# Interface edits in a minibinder against an autophagy-related protein

The target was a eukaryotic autophagy-related protein.

Target sequence: MAKKSFKMEHDLEKRQAESERIRDKYPERIPVIVEKSGKSDVPEIDKKKYLVPADLTVGQFIYVVRKRIKLSPEKAIFIFVNNTLPPTTSLMSEIYEENRDKDGFLYMTYSGESTFGSA

Starting binder sequence: SELEEIKAYIKRRTRGIGLDSDEEVDRIIAQMRKYGMDSMSLEEAKALFERMMEDLDEMAEKGKLSLENQ

All structures and outcomes were computed, and none was measured in a laboratory.

## The binder's helices and their adjoining loops

The first design combined K62W and E68D, and predicted binding was much weaker than at the start. Binder K62, in helix 3, had only grazed target R68, while E68, in the C-terminal loop, had no steady partner. The variant could not be placed reliably, and those sparse contacts did not explain the loss. The starting sequence remained the working design.

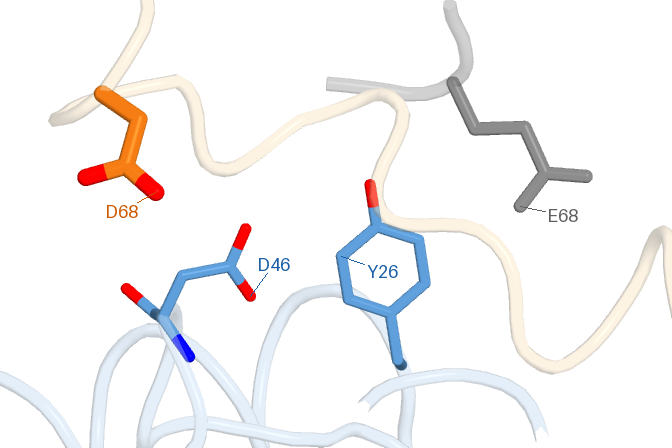
E68D near target Y26 and D46, with the variant overlaid on the earlier pose, the old side chain gray, the new one orange and target residues blue. Dashes in these pictures mark polar contacts in a single prediction; the description keeps to bonds found in a majority of the models.

With G16E and K62I, computed binding went down sharply. Binder G16 lay in a loop without a stable target contact, K62 was peripheral, and no dependable complex emerged. Glycine allows backbone turns that other residues resist, and isoleucine suits helices less well than lysine, so either edit might have disturbed the binder's own shape.

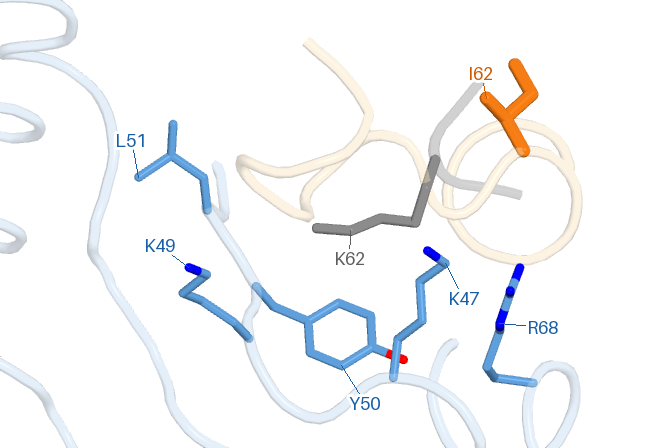
K62I beside target K47, K49, Y50, L51 and R68.

A design carrying I17F and D57P was far less likely to bind, by the model. Binder loop residue I17 had rested against target Y63, and D57 in helix 3 had formed a hydrogen bond to that tyrosine and a salt bridge to target K67. The variant's placement was uncertain. Proline can make neither polar contact and tends to break helices, although the bulkier F17 could also have contributed.

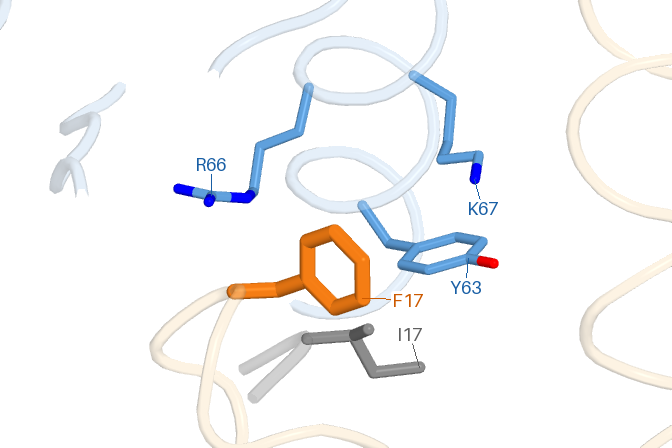
I17F with target Y63, R66 and K67.

E24G and I28V, both in helix 2, left predicted binding about the same and were not kept. Binder E24 had hydrogen-bonded to target T57, whereas glycine only brushed target T89. Position 28 skimmed target Q60 with either side chain. The glutamate's hydrogen bond therefore appeared dispensable.

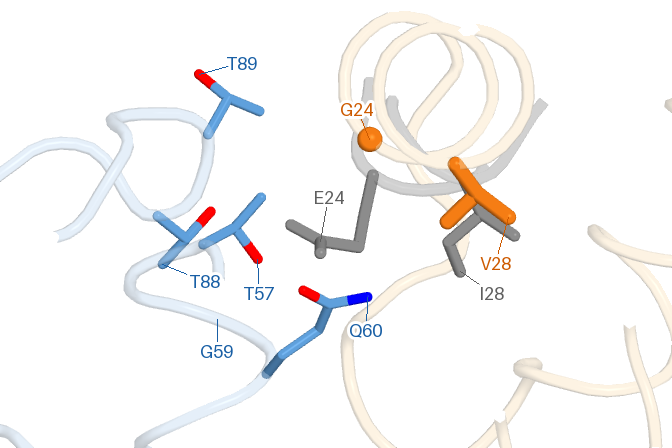
E24G and I28V facing target T57, Q60, T88 and T89.

When L56H was paired with K62A, the modelled interaction became much weaker. Binder L56 had nestled among target Q60, Y63 and V64, in contrast to the marginal K62 further along helix 3. No trustworthy arrangement was found for the variant. A polar histidine on that largely nonpolar surface was a plausible cause, but the edits were not tested separately.

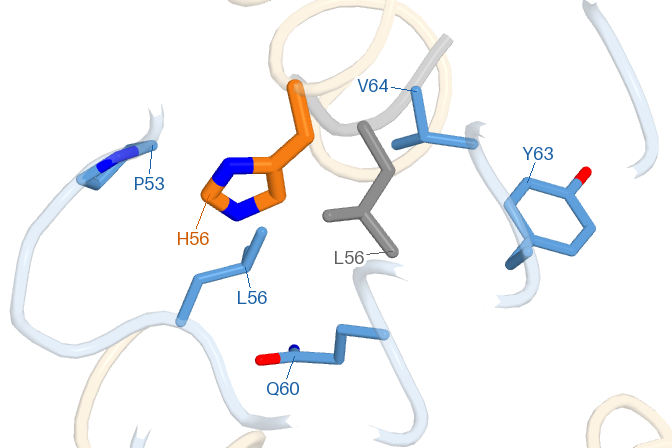
Binder edit L56H among target P53, L56, Q60, Y63 and V64.

The design with R27S and K62L underperformed in silico by a wide margin. From helix 2, binder R27 had lain against target T57 and T89 and hydrogen-bonded to the T89 backbone. Serine was probably too short to do the same, though the complex was too uncertain to inspect. Every K62 replacement had accompanied a large loss, yet always with a second edit, leaving the lysine's own role unresolved.

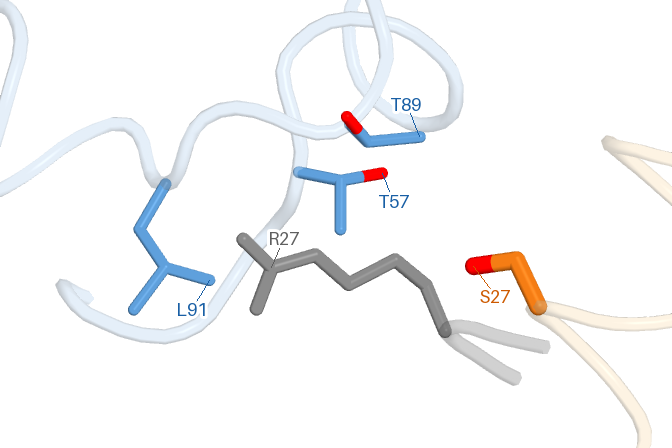
R27S opposite target T57, T89 and L91.

L67F alone made no appreciable difference to computed binding. In the binder's C-terminal loop, leucine had lacked a consistent partner, while phenylalanine settled among target I22, P31, K49, Y50, L51 and F105. This mostly hydrophobic pocket seemed well suited to an aromatic ring, so the contacts did not account for the flat result. The working design was unchanged.

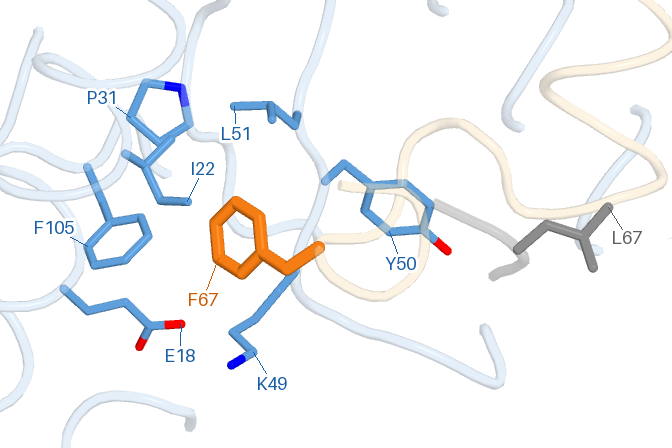
L67F amid target I22, P31, K49, Y50, L51 and F105, with the old binder overlaid on the new pose.

Predicted binding was far weaker after L19H and N69D. Binder loop residue L19 had covered G59, Q60 and Y63 on a target helix, whereas N69, near the binder's C-terminus, had made no lasting contact. The variant had no well-defined position on the target. Loss of the leucine's nonpolar packing seemed the likelier explanation, without excluding an effect of the added charge.

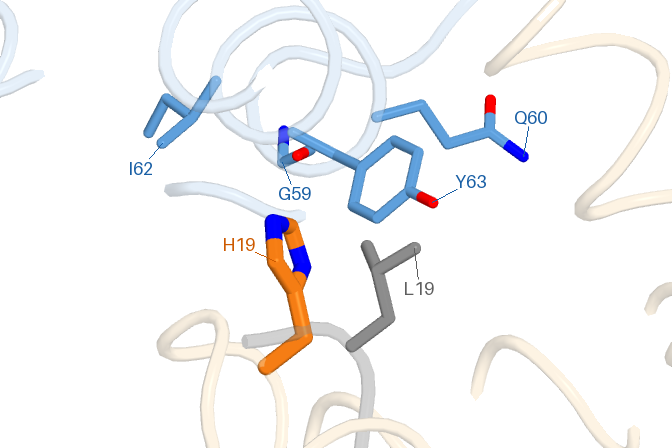
L19H against target G59, Q60, I62 and Y63.

## The target surface from T57 to R68

E24G together with D57R made the binder less likely to bind, by the model. Binder G24 again gave up the hydrogen bond to target T57, and R57 only grazed target Y63, with no salt bridge to K67. Binder M53 also lost its packing against Y63, although binder L67 gained a backbone hydrogen bond with target K49. Because E24G had been tolerated alongside I28V, suspicion fell on D57R, which put a positive charge near the target's K67.

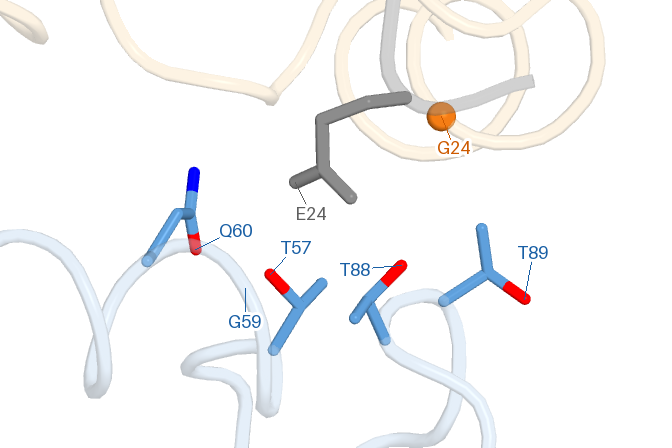
E24G near target T57, G59, Q60, T88 and T89.

The single edit R27E lowered computed binding. The glutamate still touched target T57 but lost both the packing against target T89 and the hydrogen bond to its backbone. Extra packing between binder D57 and target Y63 did not compensate. Arginine's reach and its ability to donate hydrogen bonds, which glutamate lacks, probably suited this site, consistent with the earlier design containing the short S27.

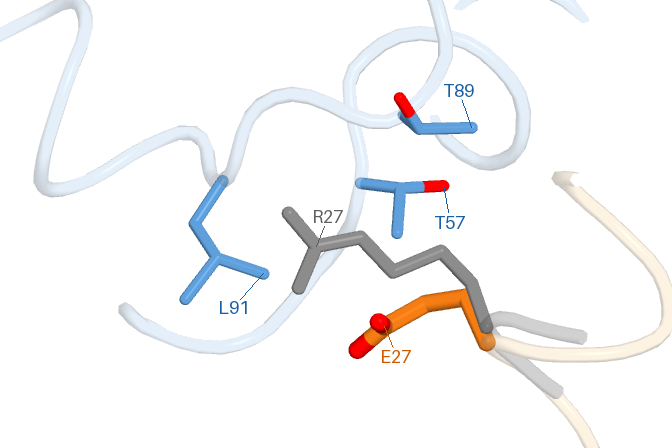
R27E alongside target T57, T89 and L91.

A60Y and N69F greatly weakened the modelled interaction. Binder A60, in helix 3, had fitted against target V64 and K67 while its backbone hydrogen-bonded to target R68. Binder N69 had no regular partner. The variant could not be positioned with confidence. Tyrosine may have been too large for a space occupied by a methyl group, but its effect was not separated from that of F69.

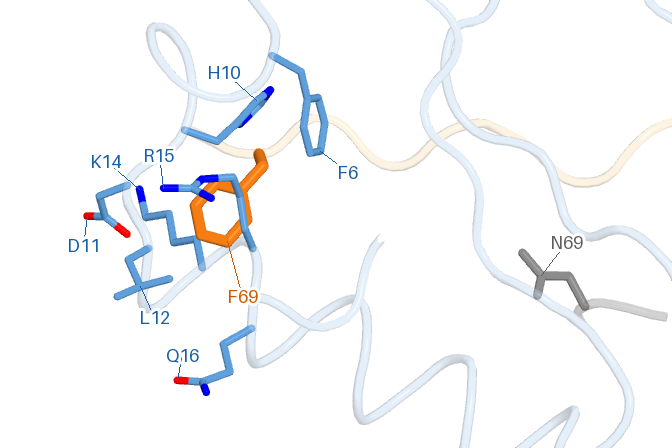
N69F near target F6, H10, L12 and R15, with the variant overlaid on the earlier pose.

A design with L19I and A60G underperformed the working design in silico. Binder I19 retained target G59 but no longer reached Q60 or Y63. Binder G60 kept the backbone hydrogen bond to target R68 and lost the packing against V64 and K67. Both edits thinned the nonpolar contact, which apparently outweighed new packing of binder D57 against target Y63 and a backbone hydrogen bond between binder L67 and target K49.

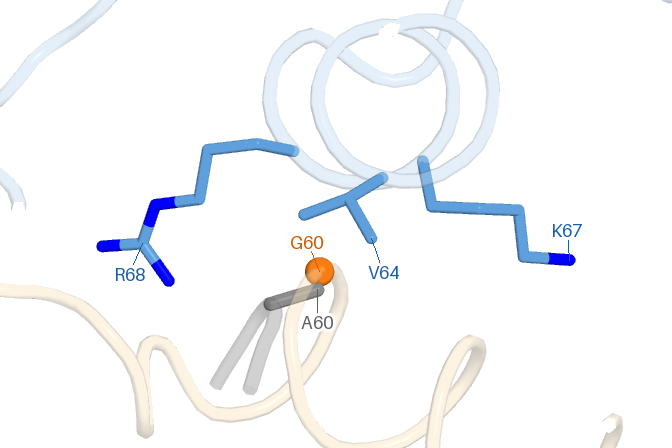
A60G next to target V64, K67 and R68.

## The C-terminal loop and the target's K49–P53 strand

With E24Q and L67F, predicted binding was stronger, and this became the working design. Binder Q24 preserved the hydrogen bond to target T57, packed against that residue and added a hydrogen bond to the target T88 backbone. Binder F67 occupied the same pocket as before. Since L67F alone had been neutral, the gain seemed to need the glutamine, by itself or together with F67. Its amide can donate hydrogen bonds as well as accept them, which may have suited these target loops.

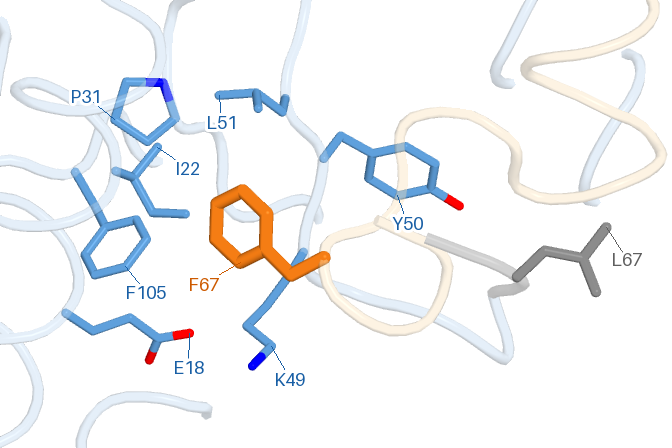
L67F with target E18, I22, P31, K49, Y50, L51 and F105, the old binder superimposed on the new pose.

L65D raised computed binding and was carried forward. In the working design, binder loop residue L65 had shared a backbone hydrogen bond with target L51. Aspartate instead lay against target K49. An acidic side chain plausibly suited the neighborhood of target K47 and K49, although no salt bridge was seen at this stage.

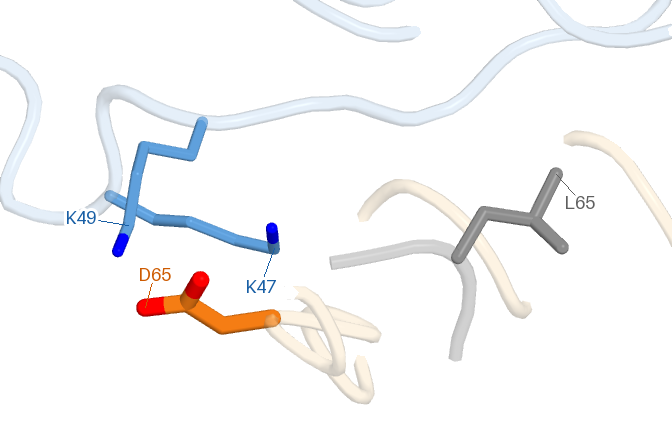
L65D beside target K47 and K49, with the old binder overlaid on the new pose.

After M53L and G63W, the modelled interaction was much weaker, and both edits were dropped. Binder M53 in helix 3 had leaned on target Y63, a contact that leucine did not maintain. Binder loop residue G63 had scarcely met target K47 and R68, whereas tryptophan packed against target Y50 and L51. The binder shifted, and its F67 lost contact with target P31. The new aromatic contact may have come at the expense of the wider fit, though neither edit was isolated.

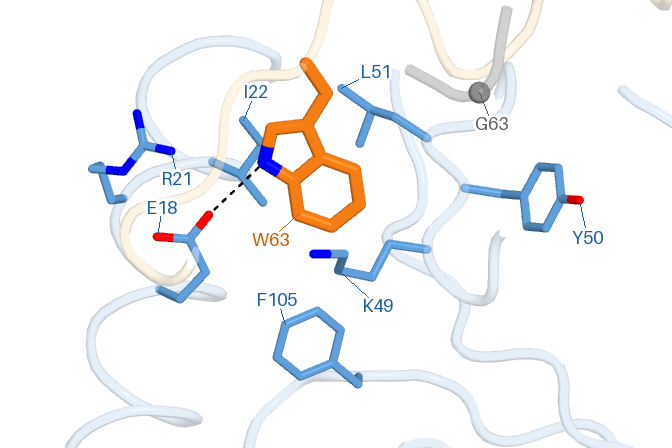
G63W near target I22, K49, Y50, L51 and F105, with the old binder superimposed on the new pose.

Combining D57R with the reversion D65L left the design far less likely to bind, by the model. Binder L65 regained its backbone hydrogen bond with target L51 and packed along Y50, L51 and V52. Binder R57, however, made only glancing contact with target Y63, losing the aspartate's hydrogen bond there and its packing and salt bridge with target K67. The result agreed with earlier signs that aspartate was preferred at both positions, and both aspartates stayed.

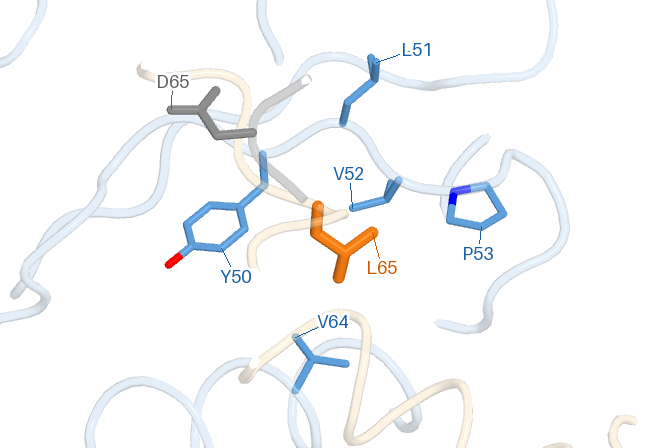
D65L along target Y50, L51, V52, P53 and V64, with the old binder overlaid on the new pose.

The design bearing Y35R and K64Y outperformed the working design in silico and replaced it. Binder position 35, in helix 2, had no steady target contact before or after. Binder K64 had merely brushed target K47, but Y64 packed against K49, Y50 and L51 of the target strand and made a backbone hydrogen bond with K49. Binder D65 gained a salt bridge to target K47, while F67 lost target P31 and Y50. The rearranged loop offered the readiest explanation, although an indirect contribution from R35 remained possible.

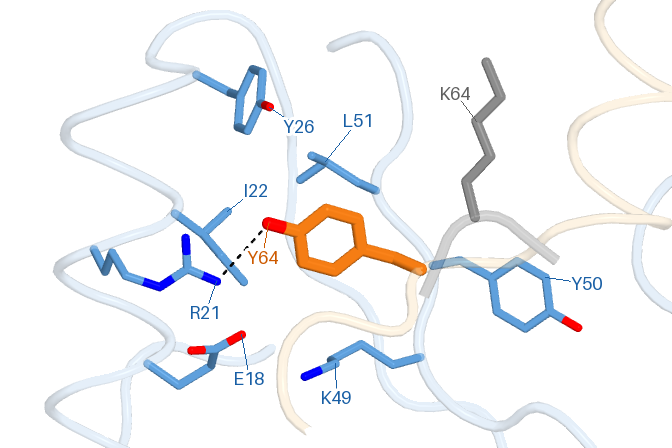
K64Y among target I22, Y26, K49, Y50 and L51, with the old binder superimposed on the new pose.

## The interface as a whole

The best design overall carried E24Q, Y35R, K64Y, L65D and L67F, and its predicted binding was far stronger than that of the starting binder.

Final binder sequence: SELEEIKAYIKRRTRGIGLDSDEQVDRIIAQMRKRGMDSMSLEEAKALFERMMEDLDEMAEKGYDSFENQ

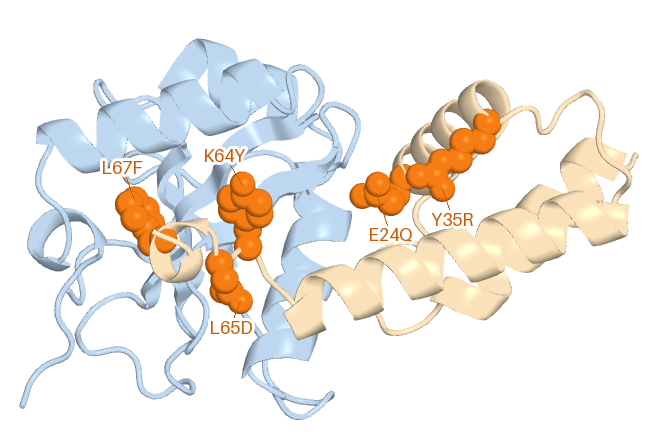
The whole final complex, with the target pale blue, the binder pale orange and side chains that differ from the start as orange spheres.

Against the target helix bearing Q60, Y63 and V64, the predictions favored keeping the binder's nonpolar I17, L19, M53 and L56, with a small alanine at 60 and an aspartate at 57 to engage target Y63 and K67. Near target T57 and T89, they favored long hydrogen-bond donors, namely binder Q24 and R27. Along the target strand, the preferred binder loop combined an aromatic Y64 paired to the K49 backbone, an acidic D65 beside target K47, and F67, which finished against target E18 and K49.

The predictions disfavored charge reversal at binder positions 27 and 57, proline in helix 3, histidine in place of the packing leucines, tyrosine or glycine at 60, and tryptophan at 63 paired with leucine at 53. Replacing binder K62 was also suspect. Most of these cautions came from paired edits and so remained inferences. Added hydrophobic contact did not by itself ensure stronger predicted binding, and the favored designs all preserved the original contacts of binder R27 with target T89 and of D57 with target Y63 and K67.